# Fitting a helical minibinder to the toxin CcdB

How can a small protein grip a surface that is both greasy and highly charged? The site on toxin CcdB from *Hyphomicrobium album* offers a helix bearing valines and leucines, surrounded by arginines and acidic residues. A binder must cover the nonpolar patches while accommodating the charges beside them.

The target sequence is: MARRKSRGHRRLQQVRRRAWPTQRRVALLLMRQFDVFENPSDRTRTAIPLLLIVQHDRASETASVVVAGLAPLAKGKAMAKSRLYPVVRIASKDYVLLTPNMAAIPRTQLEKRVANVDSEDRRIIDAIDMLFTGV

The starting minibinder, 79 residues in three helices, is: NSEEKEKIQNKMRNIIEMLLRLFEKLIKESDDDDIEDLFREFGRLLIRLARAYQRGDPRRFSRIFEQAIKLLIKIRRRQ

The two are predicted to dock like this:
């Protein structure tokens, strides 16, 4: 007796459920220091469109990750005169790193990665050092 | 040298992202649950690739990538 039939009609929701755990685990494992993500908060995204991961990769076992905001350079020109507020170029636009504006964000809220700016690591680390140690 | 290491890390990341998109496409195109075990195996290989990337271990990455390609061919034959 042939059995059979495929019920091969699957909703998009079913495909997402079957693939979502793998996608999510891989996305978390791919996160690195100096990755830049879109700000997931509707409330703050206009003023702070991007978030930079400042947390070191060796401290990567945390459910949340420490980020600092990136604002468009036009909004932060006066601050950008200080090495506390380094300017970073992302996708042909300039942003000011708001080094004191740090937050812990659940890793799962950071979904859309737009860049990694590890080429700016010295300037970013200098700003973090200035914030915490004064040198 | 650190410039070469960065290029290798970026290449590994790009490969993982490509394989994730392909994984989603293959699940979407499947109309038969008979190969669900193969999809679970492929998902586990993707996680192992991401761990090799995280550690910066390109030799381990290459071995796991080879396994992933063999499994991908097997999945495509069943579709």
């Amino acid at each position: 007796m042939a059995r059979r039939k495929s019920r091969g009609h699957r909703r998009l929701q079913q495909v997402r459920r079957r693939a979502w755990p793998t996608q999510r685990r891989v996305a978390l494992l791919l996160m690195r220091q100096f990755d830049v993500f879109e700000n997931p908060s509707d409330r703050t995204r206009t003023a702070i469109p991007l978030l930079l991961i400042v947390q070191h990769d060796r401290a990567s076992e945390t459910a949340s990750v420490v980020v600092a905001g990136l604002a468009p350079l036009a909004k932060g020109k006066a601050m950008a005169k200080s090495r506390l507020y380094p300017v970073v170029r992302i996708a042909s636009k300039d942003y000011v790193l708001l080094t004191p504006n740090m937050a812990a964000i659940p890793r799962t809220q950071l979904e859309k990665r737009v860049a990694n700016v590890d080429s700016e690591d010295r300037r970013i680390i200098d700003a973090i050092d200035m914030l915490f140690t004064g040198v | 040298n650190s410039e070469e290491k960065e290029k290798i890390q970026n290449k590994m990341r790009n490969i993982i992202e490509m394989l994730l998109r392909l994984f989603e496409k293959l699940i979407k195109e499947s109309d038969d649950d008979d190969i669900e075990d193969l999809f679970r195996e492929f998902g586990r290989l993707l996680i192992r690739l991401a761990r090799a990337y995280q550690r910066g271990d390109p030799r381990r990455f290459s071995r796991i990538f080879e396994q992933a390609i063999k499994l991908l061919i097997k999945i495509r034959r069943r579709q």

All structures and binding effects here are computed, not measured, and reflect how a structure prediction model judges the interface. Each design applies its edits to the current lead, initially the starting sequence, and is compared with it. Edits always refer to binder residues.

## 1. R13W and D31F

With R13W in helix 1 and D31F in the following loop, predicted affinity is far lower. R13 normally hydrogen-bonds to the backbone of target L30, rests against that residue and forms a salt bridge with target D35. Tryptophan cannot supply the charge, a likelier problem than replacing D31, which only grazes target R7. The variant has no reliable placement, so this remains an inference.

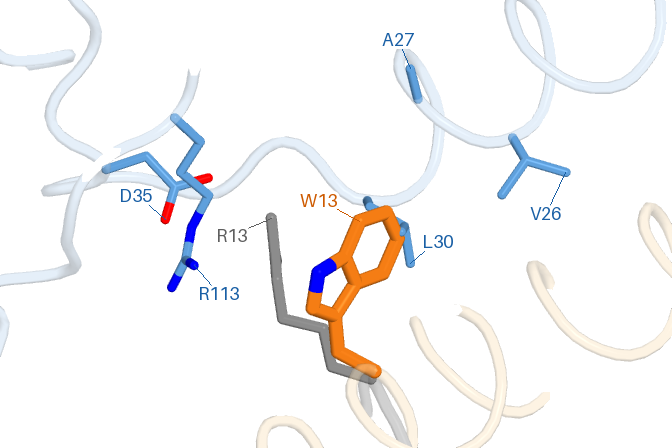
R13W is overlaid on the earlier pose near target L30, D35 and R113, with the old side chain gray, the new one orange and target residues blue. In every panel, a dashed line is a polar contact in that particular model; the text goes by what most predictions agree on, which may be fewer bonds.

## 2. E17W, E24K, I27R and D31N

The helix 1 edits E17W, E24K and I27R, together with the loop edit D31N, are predicted to diminish binding sharply. No dependable complex emerges. In the current lead, I27 lies against target V15, R18 and A19, and E24 hydrogen-bonds to target Q23. Putting positive charges on this arginine-rich stretch plausibly costs more than altering the peripheral E17 and D31.

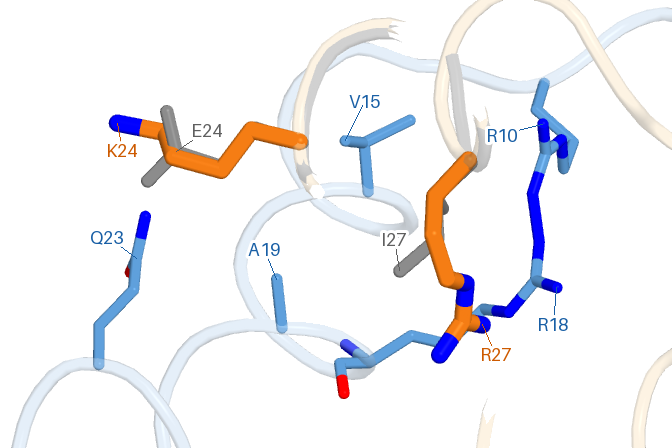
I27R and E24K are overlaid on the earlier pose beside target V15, R18, A19 and Q23.

## 3. I27T and E36V

Pairing I27T in helix 1 with E36V in helix 2 has a strongly negative predicted effect. Threonine offers less nonpolar surface to target V15 and A19, while valine cannot keep E36's salt bridge to target R18. Either loss could explain why the model cannot settle on a binding arrangement.

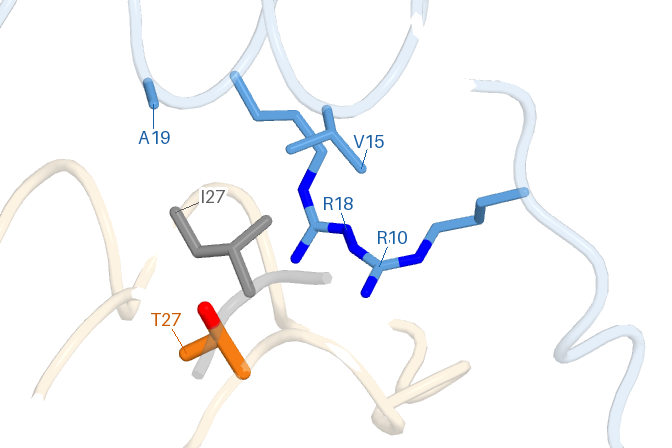
I27T is overlaid on the earlier pose near target V15, R18 and A19.

## 4. L20Q and Y53D

The design carrying L20Q in helix 1 and Y53D in helix 2 is predicted to bind worse. Q20 still meets target V26 but loses leucine's contact with target Q23. D53 gains a salt bridge to target R32, yet gives up the ring's contacts with target L30 and R32 and a backbone hydrogen bond. The ion pair apparently cannot repay the lost packing.

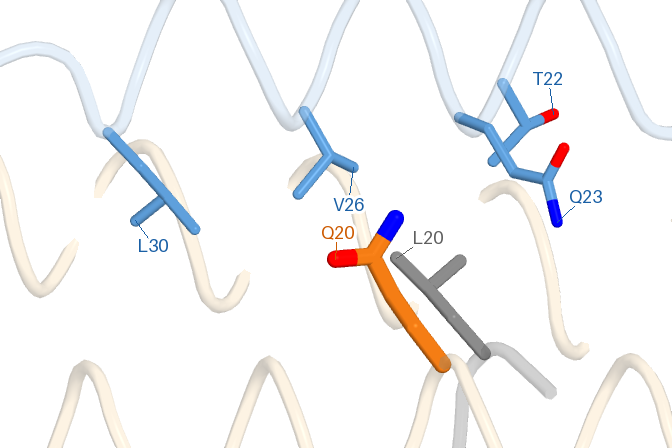
L20Q is shown with target T22, Q23, V26 and L30.

## 5. L46F and R51L

Two helix 2 edits, L46F and R51L, lower the predicted affinity. F46 still touches target T22, but L51 scarcely reaches target L29, which the long arginine covered. The binder shifts: F39 now meets target A19, while F23 loses target A19 and T22, and A50 loses target V26. The bulkier ring may disturb an already close fit.

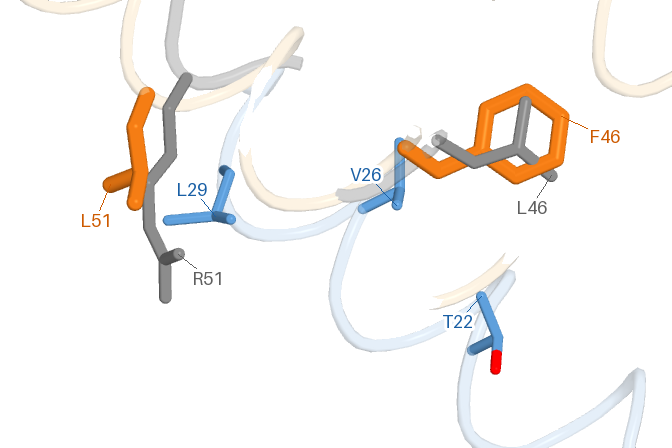
L46F and R51L are shown with target T22, V26 and L29.

## 6. E17F, E24T, S30E and I47N

Combining E17F and E24T in helix 1, S30E in the loop and I47N in helix 2 is predicted to diminish binding greatly. I47 normally leans on target R25, whose side chain is nonpolar along its stem. Asparagine suits that role poorly, and E24's hydrogen bond to target Q23 is also at risk. With no trustworthy complex to inspect, the cause stays open.

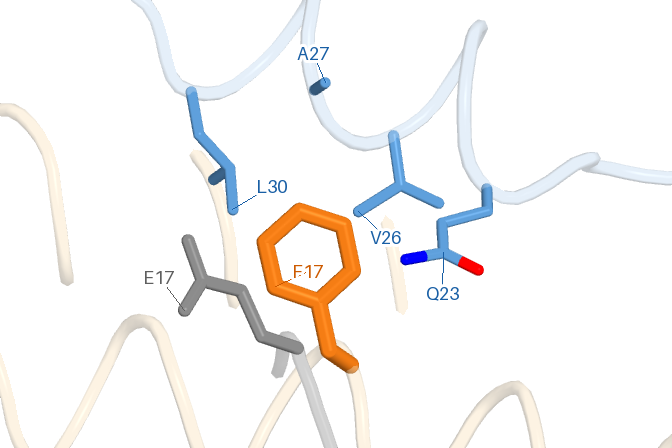
E17F is shown near target Q23, V26, A27 and L30.

## 7. S30D and Y53M

For S30D in the loop and Y53M in helix 2, the predicted effect is negative. Position 30 makes no lasting contact in either form. M53 keeps target L30 but loses target R32, suggesting that a flexible chain is a poor substitute for a flat ring. N10 and Q54 gain hydrogen bonds, but F23, L46 and A50 lose contacts along the target helix.

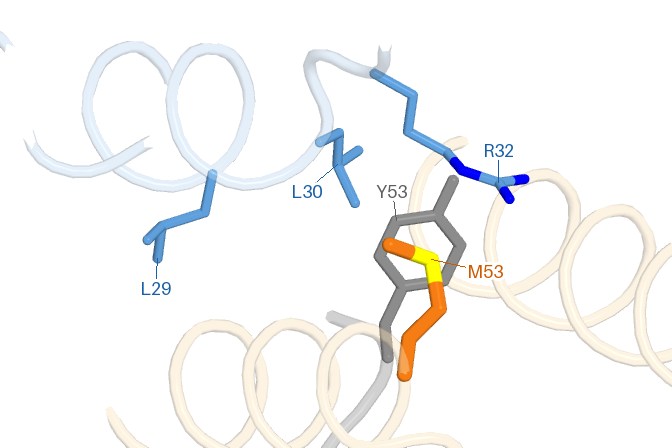
Y53M is shown with target L29, L30 and R32.

## 8. R13E and G43L

With R13E in helix 1 and G43L in helix 2, the design is predicted to bind much worse. Charge reversal sets an acid beside target D35, R13's former partner. Leucine adds bulk where glycine just brushes target T22 and may hold the helices apart. The binder's position becomes too uncertain to test either explanation.

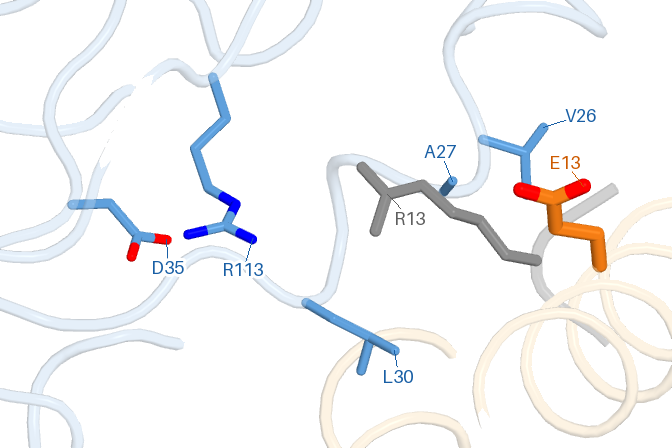
R13E is shown near target L30, D35 and R113.

## 9. E6D, R13E, L20G and F39V

Predicted affinity is lower with E6D, R13E and L20G in helix 1 and F39V in helix 2. E13 stays against target L30 and pairs with target R113, but loses the D35 salt bridge and the hydrogen bond to L30. G20 makes a backbone hydrogen bond to target Q23 while abandoning target V26. D6 withdraws from the like-charged target D118, and position 39 makes no lasting contact. Since R13E still permits a complex here, G43L may have contributed to design 8's larger drop.

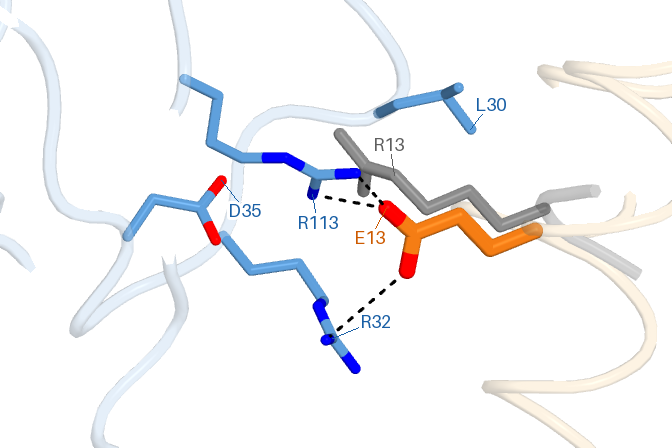
R13E is shown with target L30, R32, D35 and R113.

## 10. N10R and Y53F

N10R in helix 1 and Y53F in helix 2 together are predicted to boost binding. N10 had no stable partner, whereas the longer, positive R10 forms a salt bridge with target D118. F53 retains the ring's contacts with target L30 and R32, although its backbone hydrogen bond disappears, as does E24's bond to target Q23. The new ion pair is a plausible source of the gain, but neither edit is tested alone. This design becomes the current lead.

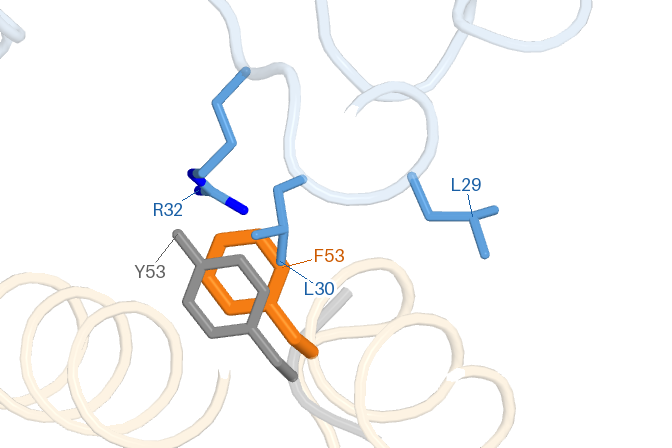
Y53F is shown with target L29, L30 and R32.

## 11. R13K, I16V, G43A and R51E

R13K and I16V in helix 1, with G43A and R51E in helix 2, are predicted to diminish binding. K13 preserves the salt bridge to target D35 but loses the hydrogen bond to target L30, suggesting that charge is only part of arginine's job. V16 still meets target L30, A43 skims target T22, and E51 turns repulsion from target R25 into a salt bridge. However, the binder shifts, and I27, K28 and D31 lose contacts with target R18, V15 and R11, respectively.

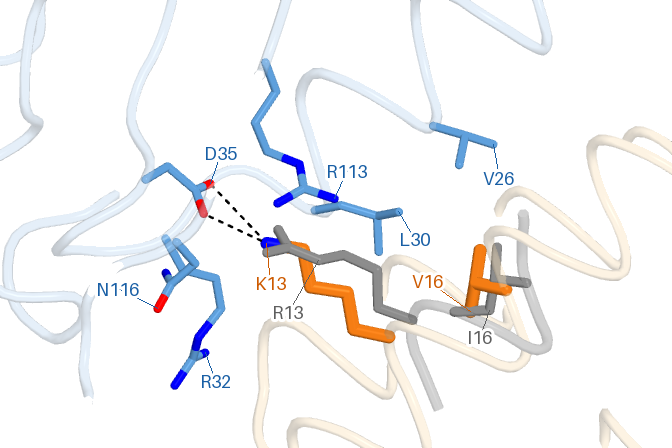
R13K and I16V are shown with target V26, L30, D35 and R113.

## 12. E24V, D32N, R40D and L71V

The predicted effect is positive for E24V in helix 1, D32N in the loop, R40D in helix 2 and L71V in helix 3. V24 sits against target Q23, which glutamate now only skirted. D40 replaces a positive charge with a negative one at the edge of target R18, although D33 loses its salt bridge there. Positions 32 and 71 make no lasting target contact. Closer packing and better charge matching may both help, and all four edits enter the current lead.

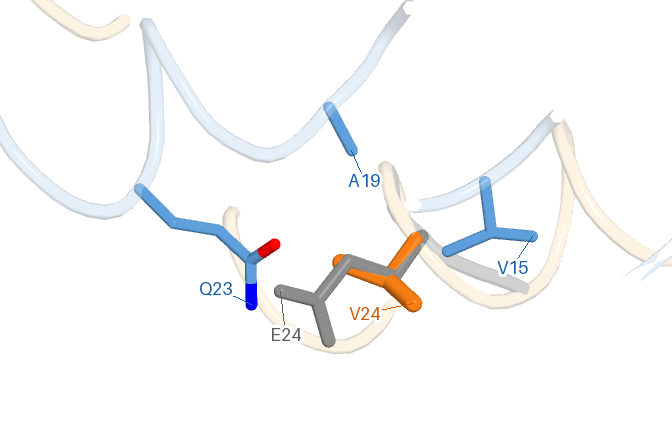
E24V is shown with target V15, A19 and Q23.

## 13. D40S and A50D

The helix 2 edits D40S and A50D make predicted affinity far lower. A50's methyl group nestles against target V26 and L29, where aspartate would bury a charge on a nonpolar surface. That seems costlier than losing D40's glancing contact with target R18, though no credible complex is available to confirm it.

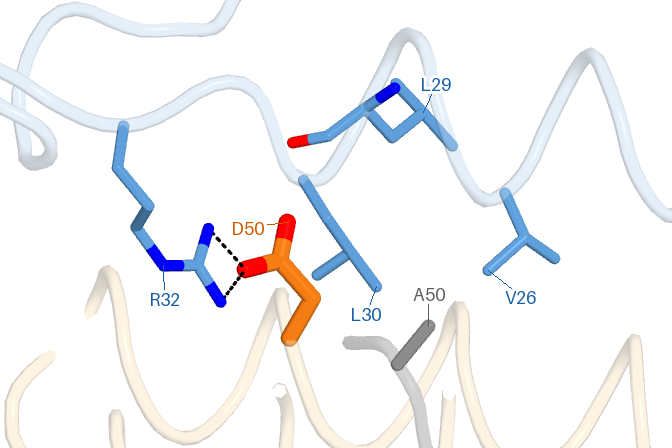
A50D is shown near target V26, L29, L30 and R32.

## 14. R13L, I16R, S30N and A50S

A design with R13L and I16R in helix 1, S30N in the loop and A50S in helix 2 is predicted to bind far worse. The binder docks differently. L13 loses arginine's network and only grazes target D57. R16 trades isoleucine's contact with target L30 for a hydrogen bond to the backbone of target L29. S50 leaves target V26, and N30 has no partner. Changing the chemistry of several central residues probably removes what held the original orientation.

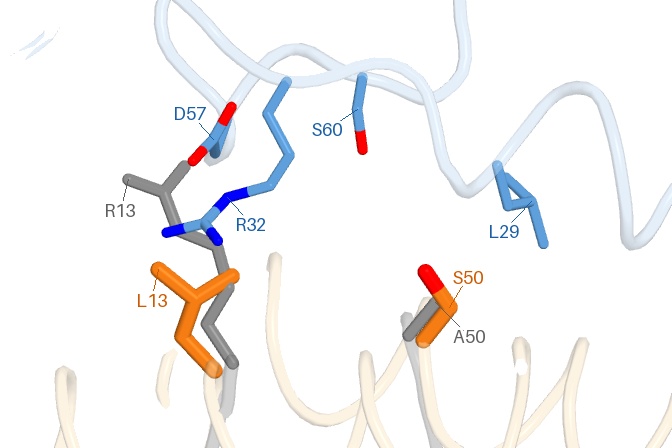
R13L and A50S are shown with target L29, R32, D57 and S60, with the old binder overlaid on the new pose.

## 15. E6R, Q9L, G43A and G56E

E6R and Q9L in helix 1, G43A in helix 2 and G56E in the next loop raise the predicted affinity. E6 faced the like charge of target D118, whereas R6 forms salt bridges with target D118 and D121. A43 now rests on target T22. E56, where glycine had no partner, pairs with target R32 despite the nearby target D57. L9, like glutamine, only brushes target R32. Charge matching likely helps, though credit cannot be divided. This design becomes the current lead.

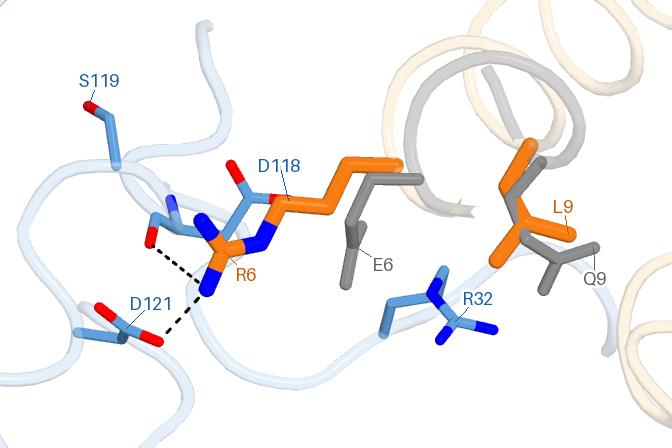
E6R and Q9L are shown with target R32, D118 and D121.

## 16. L9D, L20N, E29Q and A50M

L9D, L20N and E29Q in helix 1, with A50M in helix 2, have a strongly negative predicted effect. N20 and M50 keep their predecessors' neighbors, and position 29 stays out of contact. D9 and E36 gain salt bridges to target R32 and R11, but R10 loses target D118, and F23 and A43 lose target T22. Methionine may wedge the helices apart, while asparagine is a poor match for target V26. The current lead is unchanged.

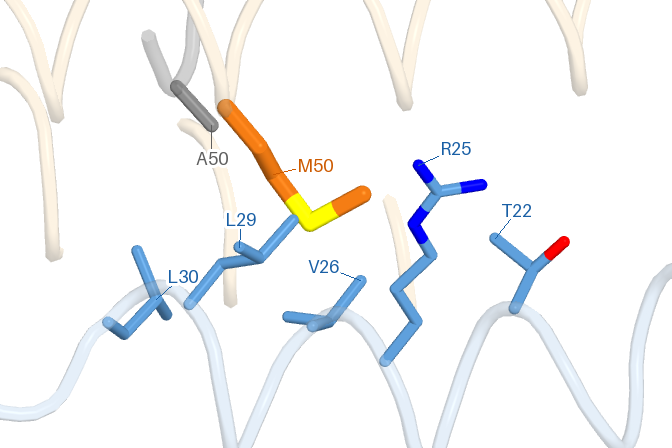
A50M is shown with target T22, R25, V26 and L29.

## What this target wants from a binder

The best design overall is design 15, which also carries the edits from designs 10 and 12. It is predicted to bind far better than the starting sequence, with a confidently modelled interface.

Its sequence is: NSEEKRKILRKMRNIIEMLLRLFVKLIKESDNDDIEDLFDEFARLLIRLARAFQREDPRRFSRIFEQAIKVLIKIRRRQ

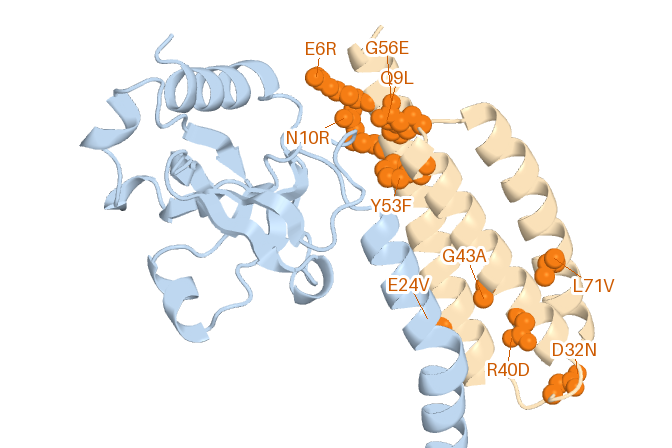
The final complex shows the target in pale blue, the binder in pale orange and side chains that differ from the start as orange spheres.

Because edits always come in groups, individual preferences are inferred. The predictions favor nonpolar binder residues along the target helix from V15 to L30: I16, L20, F23, V24 and I27 from helix 1, and L46 and I47 from helix 2. They favor small alanines at binder positions 43 and 50, and an aromatic ring at 53 against target L30 and R32.

Around this core, they favor matched charges. Binder R13 joins target D35 and the L30 backbone, while binder R6 and R10 face the acidic patch around target D118. Binder E36 and D40 pair with target R18, E17 with target R113, and E56 with target R32.

The predictions argue against replacing binder R13, making positions 20 or 27 polar, or putting bulk or polarity at 50. They also disfavor gaining a salt bridge at the expense of the close fit along the target helix.